# Editing a minibinder against a Bifidobacterium DUF2116 protein

The target was a DUF2116 family Zn-ribbon domain-containing protein from Bifidobacterium.

Target sequence: MAVHRIDGICRHCGKHTQVWEDGYCSGKCRRGAWRAGDRIIAGVCEVCGRPVCKPRRGPVPRYCSRRCQQRRYREKRNVREAGRQRAGMEHLQRLKKETEDLRTRIRACKEHERILGEQADRLKQTFRDNADLLLRLAETSDRDLIDDAPKGGYIDELRKEETTWQ

Starting binder: MDKEEIKELIKESLNKIQEFLDQDDFNGVLDYMISVADELSDEMYEALIDIIEKNIDSKNPGELLDLSMRETFKYFKNILKELNK

A model of the two together, with the target as the first chain:
């Protein structure tokens, strides 16, 4: 009998368990290794962690089985698909913010246009009212024309400055 | 220029300004008023340029035109009153 088993990894099944001095957890695993033609463990499966045996030729396989290989392929595909969905959502959020920013700018421009339009209309009316008085003044020297000037117009302000014009 | 030529220039100027305003051509109004001021007097020209230079960066176009128009009307009125004495 082997004297003691120690905590270790079985050379055949790869389980973390109690193993004999030869590195097998049981005689079944020792015999299984012999029947398998001295399978040499050279790494671990990247998916399940089970031992991967060295082949006669070529590199050590990354996976213990086709099942684990297909699982890794599906997992990589699912990660890429989730990444594309997240990027799509982020793009939509960015467009939404840009659209709202543009709407705010359009509102501000329309308000500026309204204000400028009111100023333009008032300026045109002020010009018409005061231009008629100037045209009549060009034809006559009637002082009473100035007294008829619209309040806050161009002629009204000239009355104050006229006293200092000389 | 004689008195009649000055009066006719002012009358023509008011009609031309009305035409520019009817087309919403505010820059046309400013350019035309500058040209008229240059024909009428150096003092009027310099006063108008001074207003434009001091306000072009701080006032919107409507405000700038309003200030310029007030100065123009001030000179037109005073010139016409002097000619009608």
């Amino acid at each position: 009998m082997a004297v003691h088993r120690i905590d270790g990894i079985c050379r055949h099944c790869g389980k973390h368990t109690q193993v004999w001095e030869d590195g097998y957890c049981s005689g079944k695993c020792r015999r299984g290794a012999w029947r398998a033609g001295d399978r040499i463990i050279a790494g671990v499966c990247e998916v399940c962690g089970r031992p991967v045996c060295k082949p006669r030729r070529g590199p050590v396989p990354r996976y213990c089985s086709r099942r684990c290989q297909q699982r890794r392929y599906r997992e990589k595909r699912n990660v890429r698909e989730a990444g594309r969905q997240r990027a799509g959502m982020e793009h939509l959020q960015r467009l939404k913010k840009e659209t709202e920013d543009l709407r705010t700018r359009i509102r501000a421009c329309k308000e500026h246009e309204r204000i400028l339009g009111e100023q333009a209309d008032r300026l045109k009316q002020t010009f018409r009212d005061n231009a008629d008085l100037l045209l009549r003044l060009a034809e006559t020297s009637d002082r009473d024309l100035i007294d008829d000037a619209p309040k806050g117009g161009y002629i009204d302000e000239l009355r104050k400055e006229e006293t200092t014009w000389q | 220029m004689d008195k009649e030529e000055i009066k006719e220039l002012i009358k023509e100027s008011l009609n031309k300004i009305q035409e520019f305003l009817d087309q919403d051509d505010f820059n046309g109004v400013l350019d035309y008023m500058i040209s008229v001021a240059d024909e009428l007097s150096d003092e009027m020209y310099e006063a108008l340029i001074d207003i434009i230079e001091k306000n072009i960066d701080s006032k919107n176009p409507g405000e700038l035109l309003d200030l310029s128009m007030r100065e123009t009307f001030k000179y037109f009125k005073n010139i016409l009153k002097e000619l009608n004495k």

All structures and binding effects described here were computed rather than measured, so they may be mistaken.

## Helix 1 and the start of helix 4

The first variant carried Q18→Y, in binder helix 1, where the glutamine rested against target F127. It scored far below the starting binder, which remained the working design. No reliable complex was predicted. Pairing two aromatic rings can look attractive, but the tyrosine may have been too bulky for the space beside F127.

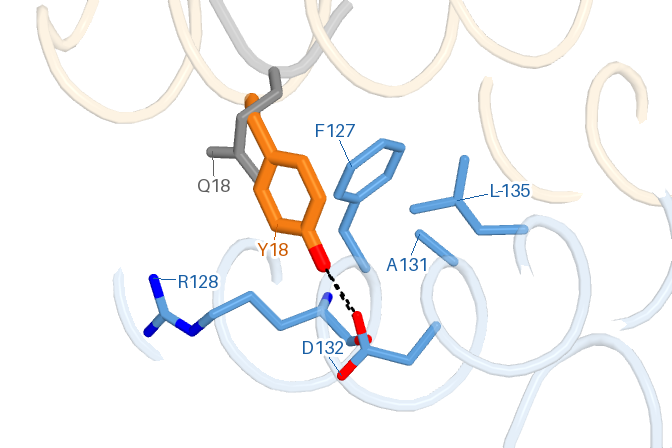
Q18→Y near target F127, R128 and A131, with the old side chain gray, the new one orange and target residues blue. Throughout, dashed lines are the polar contacts of just the one model drawn; a bond that most other predictions lack is treated as absent in the text.

Next, Q18→Y was combined with K7→L and N60→I. Binder K7 grazed target A138, while the loop residue N60 touched target L116 and hydrogen-bonded to Q119. This variant also fell far below the working design, with no dependable placement on the target. The tyrosine had been enough to do that alone, so little could be learned about the other two edits.

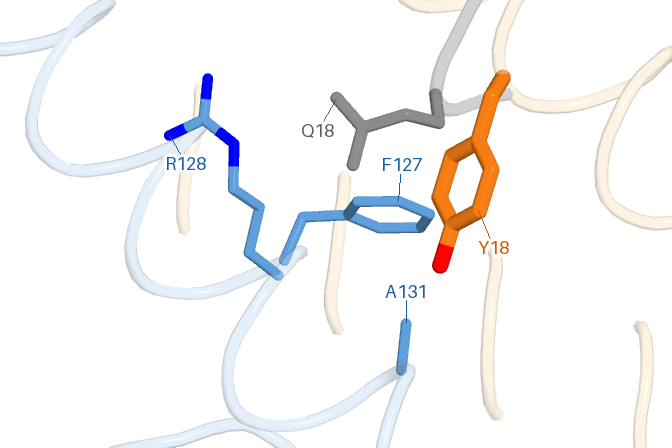
Q18→Y beside target F127, R128 and A131, with the variant overlaid on the earlier design's pose.

G62→I added a side chain near the start of binder helix 4, where glycine had only skimmed target Q119 and L123. The variant scored above the working design and replaced it. I62 settled against target Q119, A120 and L123, and binder L21 and F26 both gained contact with target K124. The likely explanation was that isoleucine filled an empty space and covered nonpolar surface on the target helix.

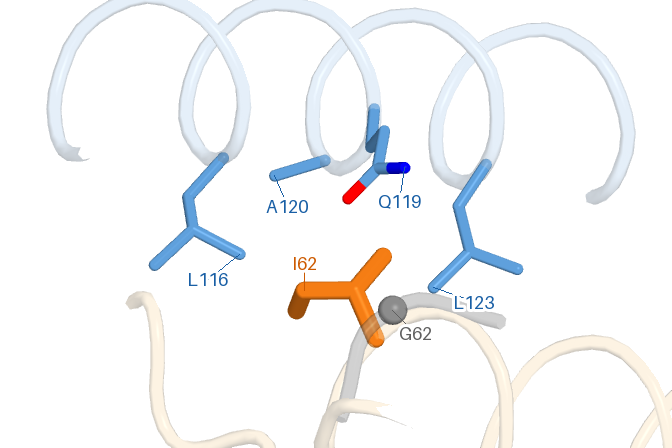
G62→I with target L116, Q119, A120 and L123.

## The central hydrophobic patch and its rim

Farther along helix 4, K77→S shortened a lysine that lay against target I146 and I155 and formed a salt bridge with E162. It scored level with the working design and was not kept. The serine made only glancing contact with target L134, I146 and L158, while binder L14 picked up target A131. Apparently the lysine contributed little overall, as is common for salt bridges exposed to water.

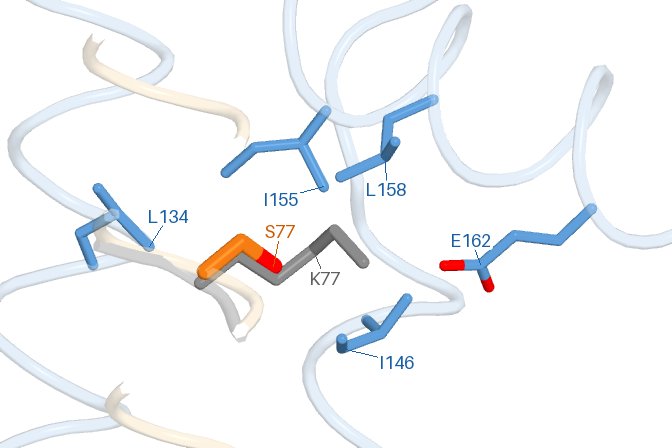
K77→S among target I146, I155, L158 and E162.

L21→D put a charge in helix 1, replacing a leucine that touched target K124 and F127. The result came in below the working design. The aspartate still met K124 but lost F127, and binder F26 came away from target A120 and K124. Despite new contacts elsewhere, an opposite charge near K124 probably could not repay the lost hydrophobic packing.

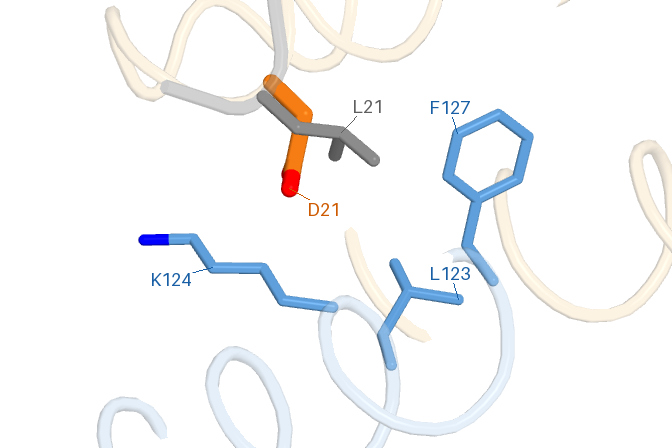
L21→D with target L123, K124 and F127.

Another variant combined L21→F with F73→Q and K74→I. Binder L21 lay on target K124 and F127, and binder K74 on target L158. The F73 ring sat among target F127, N130, A131, L134, Y154 and I155. Together the edits scored far below the working design, and the prediction gave no trustworthy arrangement. Swapping that well-surrounded ring for a polar amide was a plausible cause, though none of the edits was tested alone.

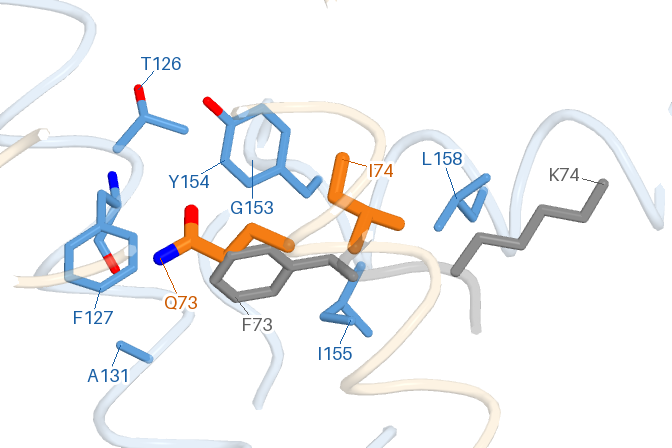
F73→Q and K74→I near target F127, Y154, I155 and L158, with the variant overlaid on the earlier design's pose.

I17→F, L65→T and N84→L changed three separate spots. Binder I17 touched target F127, binder L65 touched target L123, and binder N84 lay against target S141 while hydrogen-bonding to the L137 backbone. This set landed far below the working design, leaving no credible complex to inspect. Crowding at position 17 or reduced hydrophobic cover at 65 could have contributed, but this variant could not separate the three effects.

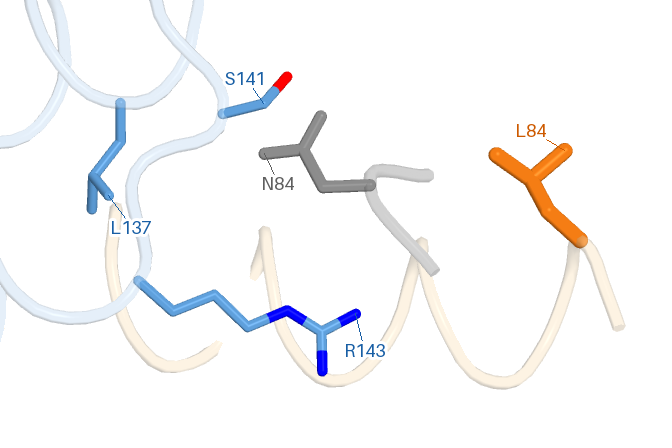
N84→L near target L137, S141 and R143, with the variant overlaid on the earlier design's pose.

D66→E lengthened an acidic side chain in helix 4 that touched target L123 and hydrogen-bonded to Y154. It scored about even with the working design, so D66 stayed. Glutamate kept the L123 contact but lost the hydrogen bond. Binder M69 and R70 traded target Y154 for W165, and binder K74 left target L158, suggesting a rearrangement whose gains and losses roughly cancelled.

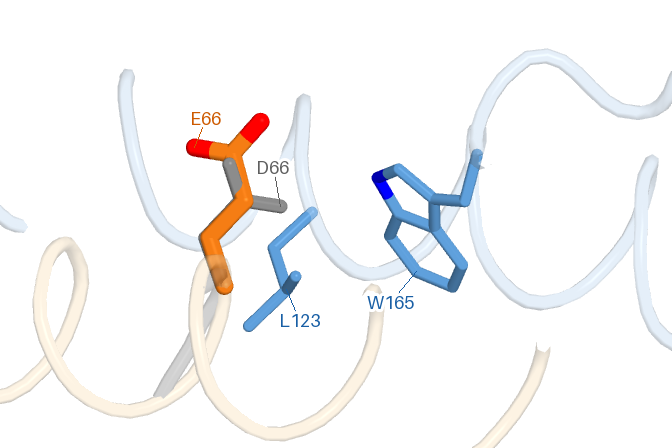
D66→E with target L123 and W165, with the old binder overlaid on the new pose.

In helix 1, N15→Y replaced an asparagine that scarcely reached target L135. The variant scored much like the working design and was set aside. Tyrosine did lie against L135, but one added contact at the rim presumably buried too little surface to matter.

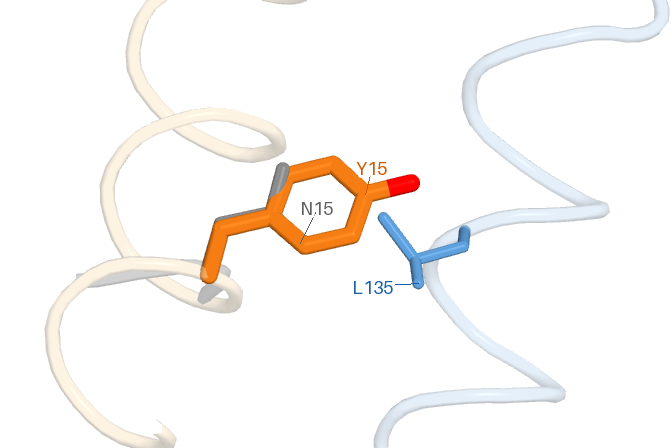
N15→Y beside target L135.

L80→I changed the branching of a helix 4 side chain that rested on target L137 and A138. It scored neither clearly above nor below the working design, and leucine was retained. Isoleucine kept both contacts and added target L134, with small shifts along binder helix 1. The site seemed to accept either aliphatic shape.

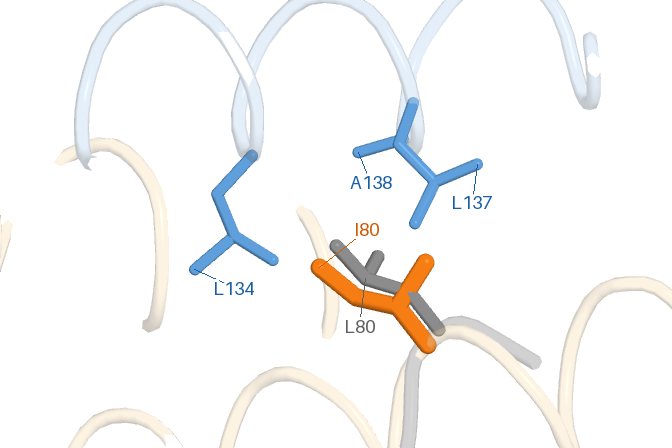
L80→I with target L134, L137 and A138.

I17→W, F73→N and F76→L came as a set. Binder I17 touched target F127, binder F76 touched target L134, and binder F73 spanned both of those as well as target Y154 and I155. The variant scored far below the working design and could not be placed with confidence. Both variants that made position 73 polar had now fared badly, but so had both that enlarged position 17, so either change might have been responsible.

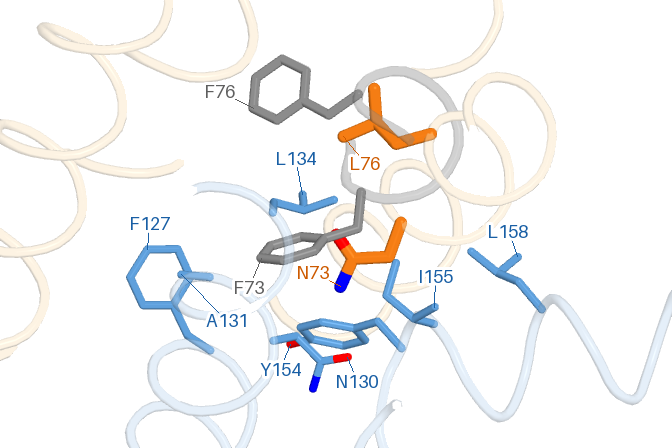
F73→N and F76→L near target F127, L134 and Y154, with the variant overlaid on the earlier design's pose.

## Along helix 4 and across to helix 1

N84→L was then tried alone, at the far end of helix 4, where asparagine touched target S141 and hydrogen-bonded to the L137 backbone. Scoring above the working design, it was carried forward. Leucine gave up the hydrogen bond and lay against target L137, S141 and R143. Binder K81 also reached target I146, and binder R70 bonded to the backbone of target G153. Broader nonpolar packing probably outweighed one polar bond. This also pointed to I17→F or L65→T as the trouble in the earlier combination.

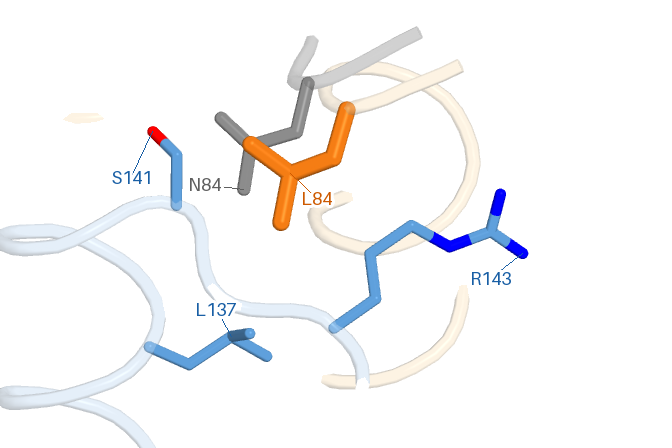
N84→L with target L137, S141 and R143.

Q18→I revisited the helix 1 glutamine that leaned on target F127. The score was on a par with the working design, which kept Q18. Isoleucine maintained the F127 contact, and a salt bridge appeared between binder D22 and target R128 amid other gains and losses. Since a compact hydrophobic residue was tolerated, the earlier problem with tyrosine more likely lay in its size or shape than in losing the amide.

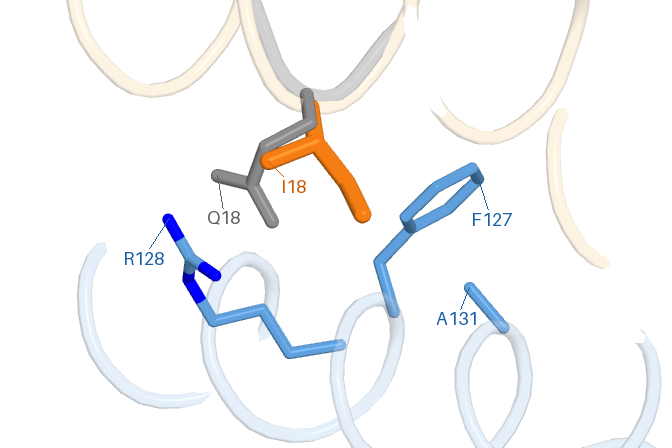
Q18→I with target F127, R128 and A131.

R70→K, K77→S and K81→L ran along one face of helix 4. Binder R70 touched target Y154 and bonded to the G153 backbone. Binder K77 lay on target I146 and I155, with salt bridges to E157 and E162, and binder K81 also touched I146. The combination scored above the working design and took its place.

K70 now lay along target Y154 and L158 and paired with E157 and E161. Target W165 met binder S77 and L81 and hydrogen-bonded to binder N78. L81 also contacted target I146 and R143, making a backbone hydrogen bond to the latter. Perhaps serine made room for the tryptophan, leucine gave it a nonpolar neighbor, and K70 took over the charge pairing. K77→S alone had been neutral in an earlier design, and no single edit could be credited here.

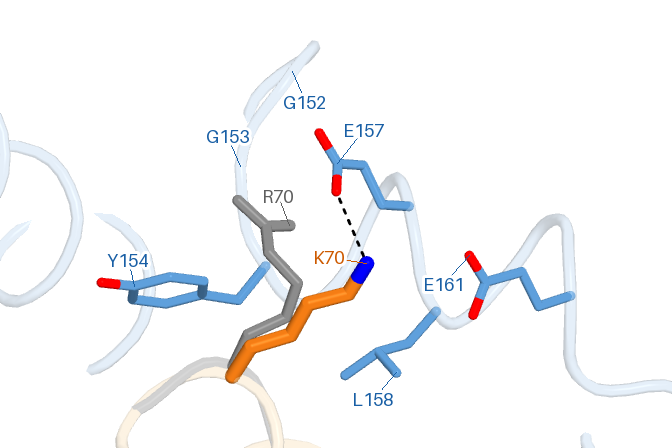
R70→K with target Y154, E157, L158 and E161.

I62→G removed the side chain that sat against target Q119, A120 and L123. The variant scored far below the working design, so I62 stayed. Glycine only brushed target L116. Binder N60 lost its contacts with target L116 and Q119, and binder D66 no longer rested on target Y154. Taken with the earlier gain from G62→I, this suggested that isoleucine anchored this end of the interface, and glycine's flexibility may also have loosened the helix.

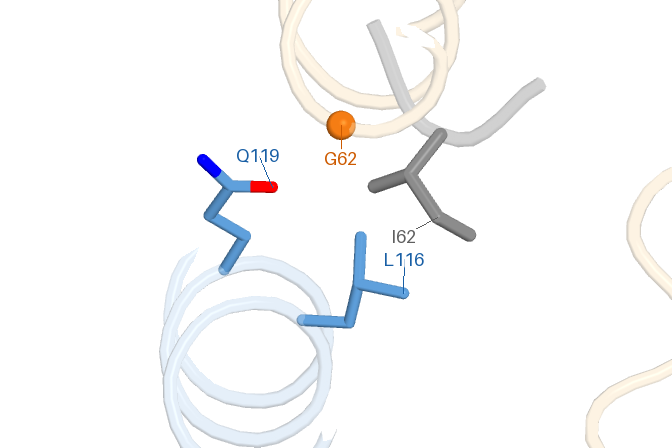
I62→G near target L116 and Q119, with the old binder overlaid on the new pose.

## The whole interface

The best design carried G62→I, R70→K, K77→S, K81→L and N84→L. It scored far above the starting binder, and its interface was predicted with confidence.

Final binder: MDKEEIKELIKESLNKIQEFLDQDDFNGVLDYMISVADELSDEMYEALIDIIEKNIDSKNPIELLDLSMKETFKYFSNILLELLK

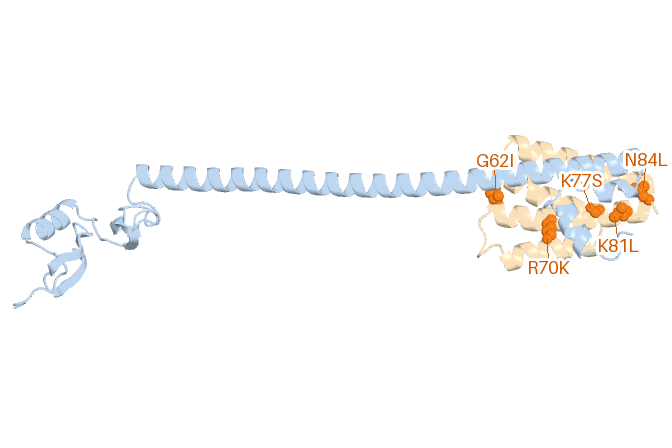
The final complex, with the target pale blue, the binder pale orange and side chains that differ from the start as orange spheres.

The predictions favored a long hydrophobic strip on the binder. At its center, aromatic F73 sat among target F127, L134, Y154 and I155, with binder L14, I17, L21 and M69 also covering F127. The clearest single-edit gains extended that strip at its ends: isoleucine at 62 against target A120 and L123, and leucine at 84 against target L137 and R143. Lysine at 70, a small residue at 77 and leucine at 81 were favored as a group, engaging target E157, E161 and W165. Position 80 took either leucine or isoleucine.

The predictions argued against glycine at binder position 62, aspartate at 21 and tyrosine at 18. Polar residues at 73 and large aromatics at 17 also looked risky, though that evidence came only from combined edits.